We started from a nanobody modelled against a helical face of an archaeal ferritin-like diiron domain-containing protein.

The target: MTNNNIIEKMNLALGWELRAINMYAHYSANVKGIHRLQLSPMFNTEMTESIEHADIVRKGIVQLGGIPVTERNVHQIIHTTNYKDMLNYSLETEAKAAEVYGELLEIIERSDEQDLYDSIEQIYLAELRSIEEIRLLVDD

The starting nanobody: QVQLQESGGGLVQAGGSLRLSCAASGNIKSLGAMGWYRQAPGKEREFVAAISSSGNTEYADSVKGRFTISRDNAKNTVYLQMNSLKPEDTAVYYCASLRKWYWGQGTQVTVSS

Modelled complex:
Amino acid sequence: MTNNNIIEKMNLALGWELRAINMYAHYSANVKGIHRLQLSPMFNTEMTESIEHADIVRKGIVQLGGIPVTERNVHQIIHTTNYKDMLNYSLETEAKAAEVYGELLEIIERSDEQDLYDSIEQIYLAELRSIEEIRLLVDD
Amino acid sequence: QVQLQESGGGLVQAGGSLRLSCAASGNIKSLGAMGWYRQAPGKEREFVAAISSSGNTEYADSVKGRFTISRDNAKNTVYLQMNSLKPEDTAVYYCASLRKWYWGQGTQVTVSS
Repeated sequence: MTNNNIIEKMNLALGWELRAINMYAHYSANVKGIHRLQLSPMFNTEMTESIEHADIVRKGIVQLGGIPVTERNVHQIIHTTNYKDMLNYSLETEAKAAEVYGELLEIIERSDEQDLYDSIEQIYLAELRSIEEIRLLVDD
Repeated sequence: QVQLQESGGGLVQAGGSLRLSCAASGNIKSLGAMGWYRQAPGKEREFVAAISSSGNTEYADSVKGRFTISRDNAKNTVYLQMNSLKPEDTAVYYCASLRKWYWGQGTQVTVSS
């Protein structure tokens, strides 16, 4: 009996969340000019949400008997001080996370893990909301 | 294949209320999370609200506190209660299945000043 497929996908999601934490912390510190007043707090909020999502996923992996990854995934975080680039890279990251969570929901649906399903579904919806809010900022 | 049908749109004065309904039919066993999006003329479609299969909700900042999404799983229907409507809420409102991205054809909401 194996939760290995679920654990593998959850670790993929965790890797993206750990990368998002680092990316948002980086952009929060590097955004400059007049946009800093609004965007630095927004990036900090997204970082905090990613920390919360990572914690949910990490604990879920342990409950399934897996070992959570301790490193973010290897996709490069691109340094920039251009706020539109920051927002577009954030959109790409959120879109990738949403894709992973959507695939994870398909897998969990076939198991008896209803509490896990509910937790991941809630994260998925939060990702969809974040994508929209960031898209509106890019379109300014 | 799933079909989504919106209803309940119309013309309403600013400050008024409307309730939208979205009925799902067809192969509905795996609908999952549902949501509402809207599209004003000349703008991209934007997120309004979502509801999970267990009833948890998310809202766009622009509608939080004024709109309420709900669902009746026995009727395979999702609702959007829209209160304190503003002219800026004028749009075509679309219902969506958020797992499979099935879309309805939309219902027009027009808020006059």

Numbering ran sequentially along each chain. The binder's CDR3 set R99 and K100 against the target's acidic E106 and E109, while binder L98 and W101 covered target L128. In CDR2, S53 and N56 hydrogen-bonded to target E121 and Q122, and E58 formed a salt bridge with target R129. Every structure and change in binding here was computed, not measured. Each variant was built on the incumbent, the best design so far.

The model said G32→F + K100→G greatly weakened the interface. It could not place this variant reliably. Binder K100 had paired with target E106, which glycine cannot do, and G32 had only grazed target E121. Either mutation could have been responsible.

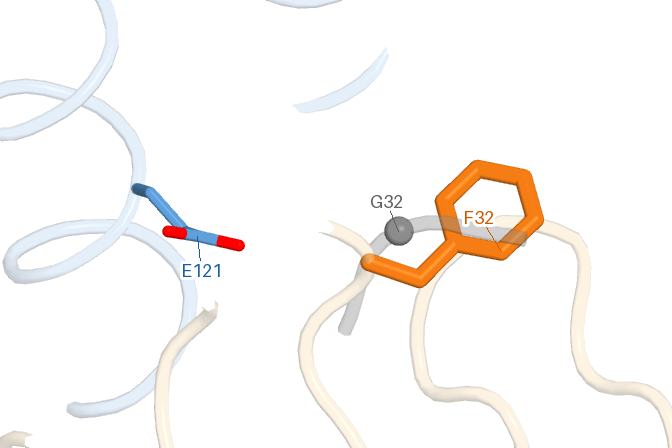
G32→F beside target E121, with the old side chain gray, the new one orange and target residues blue. Here and below, any dashes link polar atoms that lie close in one sampled model; the text goes by what most predictions agree on, which may be fewer bonds.

As far as predicted binding went, E58→N + L98→V was highly detrimental. Again no trustworthy pose emerged. Asparagine lacks the charge binder E58 had offered target R129, and the shorter valine may not have reached target L128 as L98 did.

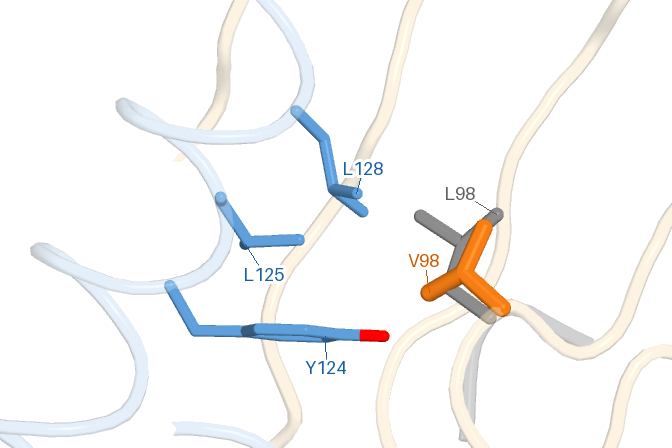
L98→V with target Y124, L125 and L128.

Against the target, the S54→A + N56→S variant performed better in the model, and became the incumbent. Binder S56 kept the hydrogen bond to target Q122 and also nestled against it, perhaps because it was smaller. Position 54 only brushed target D118 and E121, before and after.

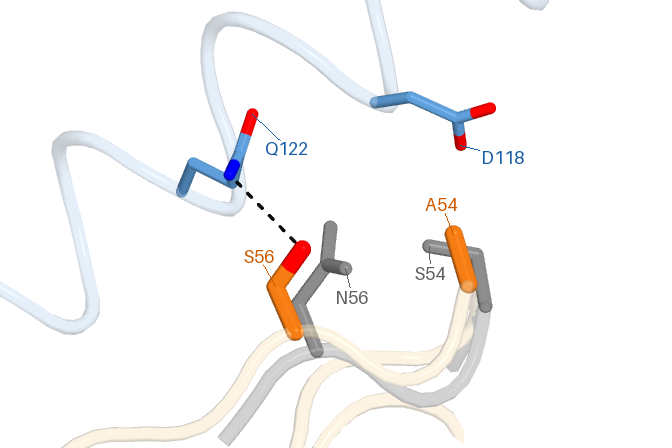
N56→S and S54→A with target D118 and Q122.

Once E58→N + Y59→M was in the sequence, predicted affinity was lower. Binder position 58 lost its salt bridge to target R129 and its close fit against L125 and A126. The backbone of binder M59 and the side chain of D61 picked up R129, but that apparently did not compensate, and neighbouring contacts loosened too.

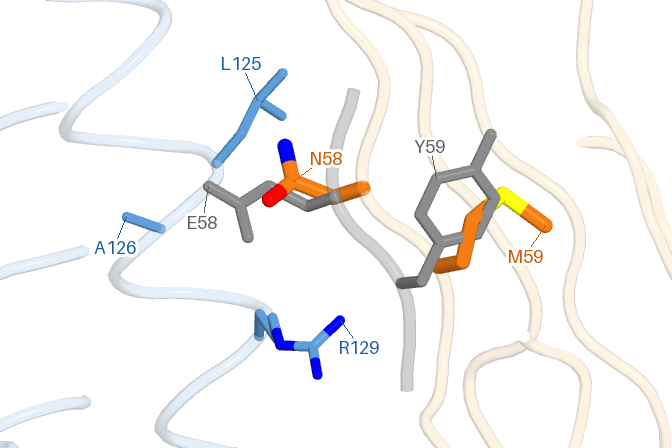
E58→N and Y59→M with target L125, A126 and R129.

The thing to know about S56→N + R99→H was that it sharply weakened the modelled interaction. Binder R99 had bridged to target E106 and E109 and hydrogen-bonded to Y117. Histidine, shorter and mostly neutral, kept only a contact with target L105. Binder N56 merely restored the starting residue, so I suspected the missing arginine.

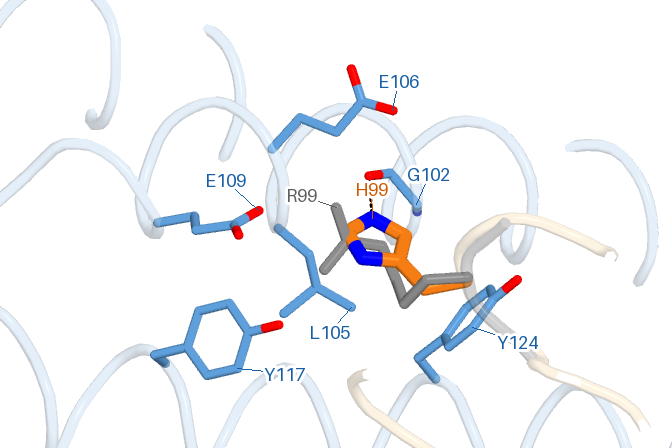
R99→H with target G102, L105, E106, E109, Y117 and Y124.

The model said G32→N + L98→F weakened the interface. Binder N32 only skimmed target Y117 and E121. F98 spread over target L125 as well as L128, but lost its backbone hydrogen bond to Y124, possibly because the ring displaced the loop.

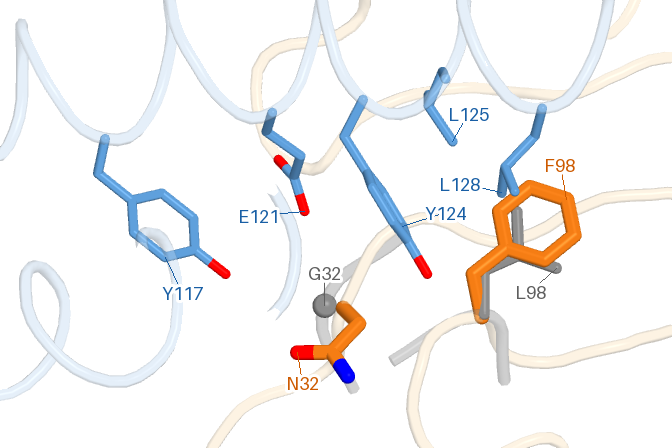
L98→F and G32→N with target Y117, E121, Y124, L125 and L128.

For predicted binding, S52→A + R99→N was very damaging. The model found no dependable placement. Binder S52 had rested against target E121, and asparagine at 99 had neither the length nor the charge to replace arginine between target E106 and E109.

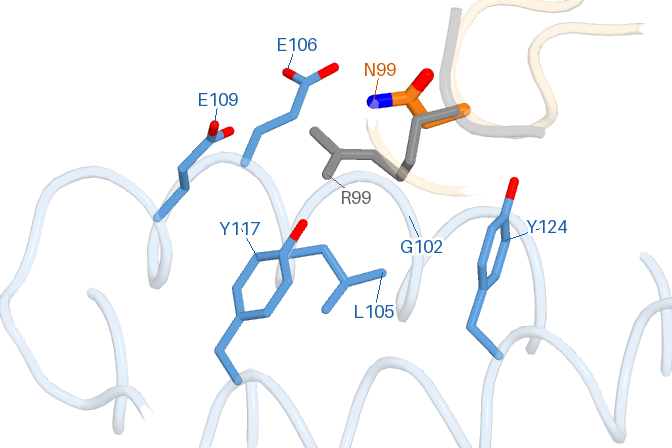
R99→N with target G102, L105, E106, E109, Y117 and Y124.

The S53→R + Y59→R variant outperformed the incumbent in the prediction, and replaced it. Binder S53 had bonded only to target E121. Arginine kept the backbone bond there, lay along target Y117, hydrogen-bonded to Q114 and formed a salt bridge with D118. A long, positive side chain plausibly suited this acidic patch. Binder position 59 stayed marginal to target R129.

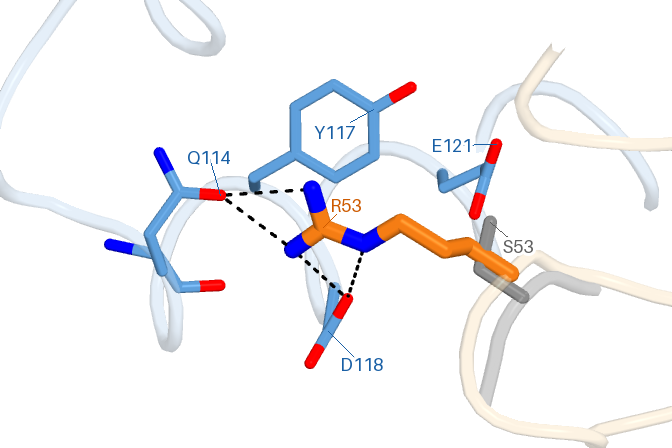
S53→R with target Q114, Y117, D118 and E121.

With R53→Q + R99→Y in place, expected affinity was far lower. No credible pose remained. Both binder arginines had held target carboxylates, D118 and E109 respectively, and neither neutral replacement could form a salt bridge.

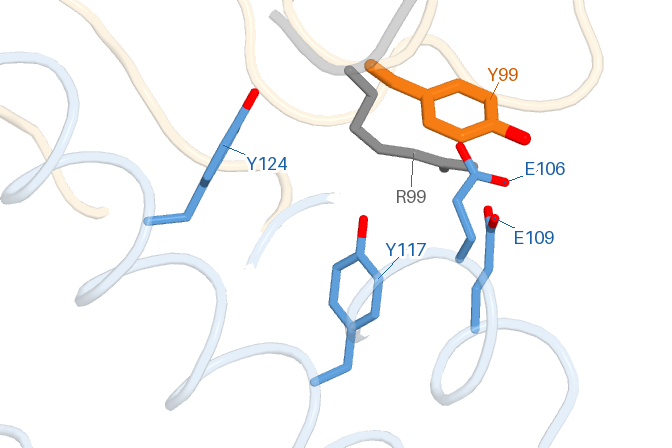
R99→Y, laid onto the earlier design's pose, with target E106, E109, Y117 and Y124.

The point about G32→Y + S56→H was that it strengthened the predicted interaction, making it the incumbent. Where binder G32 had hardly reached the target, tyrosine lay against E109 and Y117, probably filling unused space. Binder H56 leaned on target Q122 as serine had, and framework E44 gained a salt bridge to target R135.

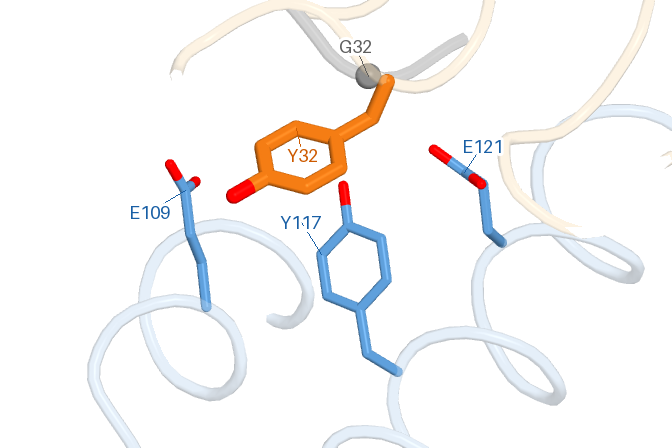
G32→Y with target E109, Y117 and E121.

According to the model, Y32→D + L98→F weakened the interface. Binder D32 hydrogen-bonded to target Y117, but brought a negative charge close to E109 and E121, a likely repulsion. Binder F98 again lacked the backbone bond to target Y124, and E44 lost its bridge to target R135.

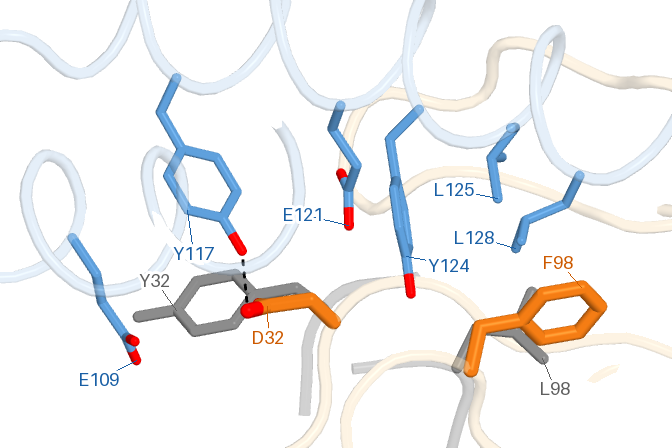
Y32→D and L98→F with target E109, Y117, E121, Y124, L125 and L128.

As far as computed binding went, A54→G + L98→K was severely detrimental. Glycine gave up most of the contact binder A54 had by then made with target D118. Binder K98 touched target L125 but left L128 and Y124, and K100 lost its bridge to target E106. A charge probably sat poorly among those leucines.

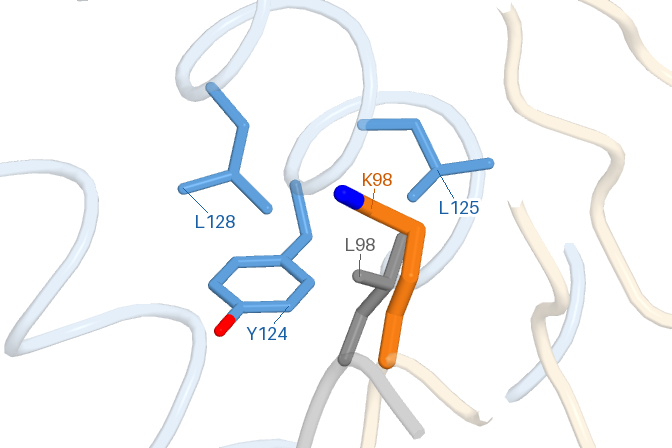
L98→K with target Y124, L125 and L128.

Against the target, the E58→G + R99→L variant was predicted to perform worse than the incumbent. Binder L99 found nonpolar contacts with target G102, L105 and Y124, but abandoned E109 and Y117. Binder G58 scarcely met target R129. The new packing apparently could not repay the lost salt bridges.

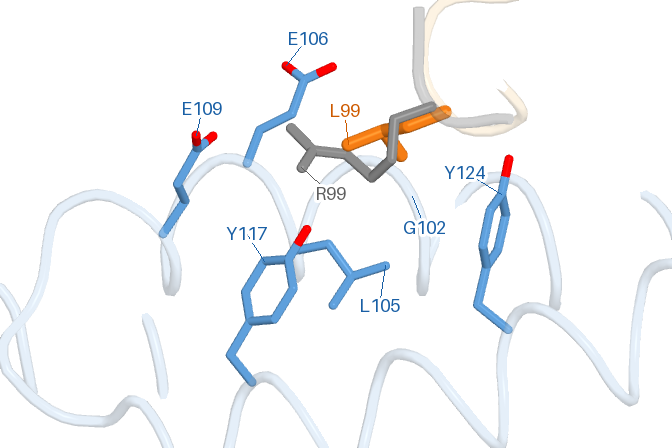
R99→L with target G102, L105, E106, E109, Y117 and Y124.

Once A33→H + E58→Q went in, predicted affinity fell steeply. The pose became too uncertain to read. Binder A33 had fitted against target E121 and L125, perhaps leaving no room for a ring, and glutamine at 58 removed the charge facing target R129.

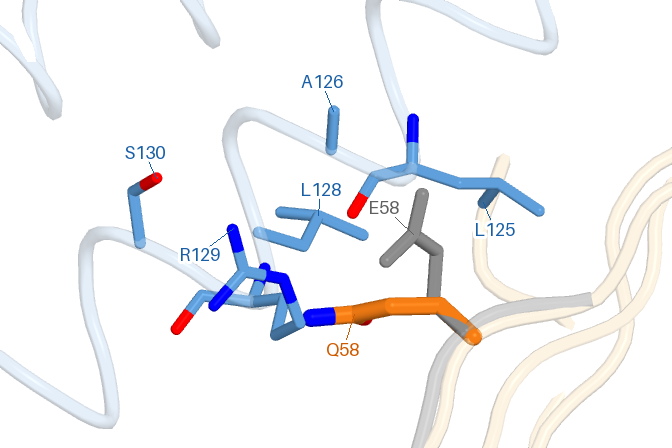
E58→Q, laid onto the earlier design's pose, with target L125, A126, L128, R129 and S130.

The thing to know about Y32→F + R59→A was that it left the modelled interaction about the same, so the incumbent stayed. Binder F32 covered target E109 and Y117 as tyrosine had, while position 59 remained peripheral and E44 lost its bridge to target R135. This suggested that the hydroxyl and R59 were dispensable, and that R53 had driven the earlier gain.

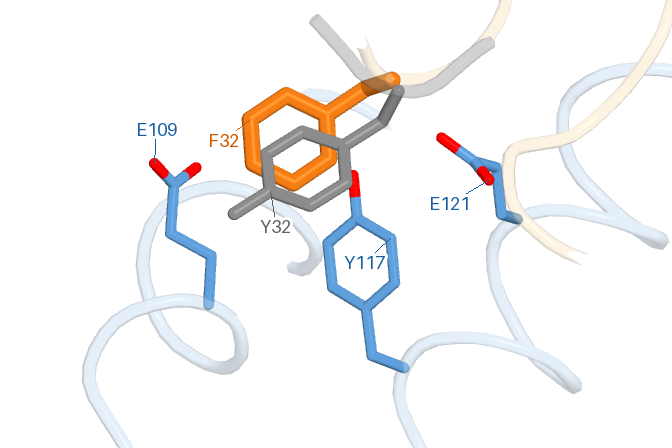
Y32→F with target E109, Y117 and E121.

The model said H56→L + E58→F weakened the interface. Binder L56 still rested on target Q122. F58 covered target Q122, L125 and A126 but let go of R129, so the lost charge pair was again the likelier cause.

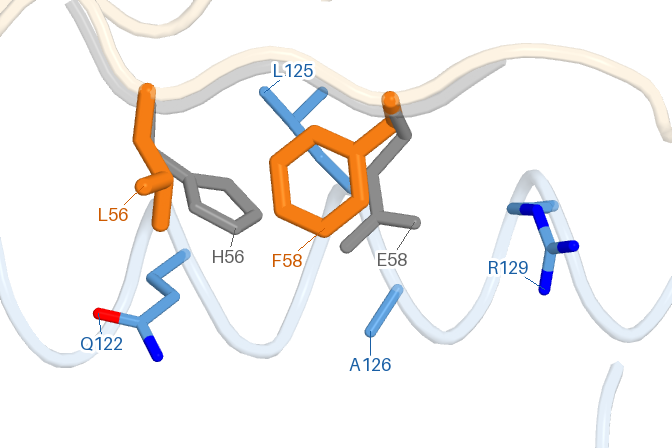
E58→F and H56→L with target Q122, L125, A126 and R129.

The best design overall carried G32→Y + S53→R + S54→A + N56→H + Y59→R. It was predicted to bind far better than the start, with a confidently modelled interface.

Its sequence: QVQLQESGGGLVQAGGSLRLSCAASGNIKSLYAMGWYRQAPGKEREFVAAISRAGHTERADSVKGRFTISRDNAKNTVYLQMNSLKPEDTAVYYCASLRKWYWGQGTQVTVSS

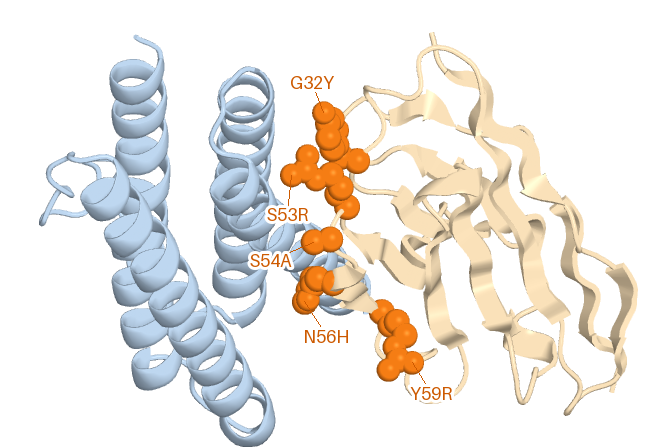
The final complex, with the target pale blue, the binder pale orange and side chains that differ from the start as orange spheres.

So what did this target want? Mutations came in pairs, which made each assignment an inference, but the predictions favored matched charges around a hydrophobic centre. That meant binder arginines at 53 and 99, facing target D118 and E106/E109, with K100 alongside, and glutamate at 58 facing target R129. In the centre, they favored leucine at binder 98, beside W101 on target L128, and a small residue at 33 against target L125. An aromatic ring at binder 32 suited target E109 and Y117 in the later designs, alanine served at 54, and 56 and 59 looked more forgiving. The predictions argued against acid at 32, against swapping L98 for something shorter, bulkier or charged, and against trading the salt bridges at 58 and 99 for neutral contacts.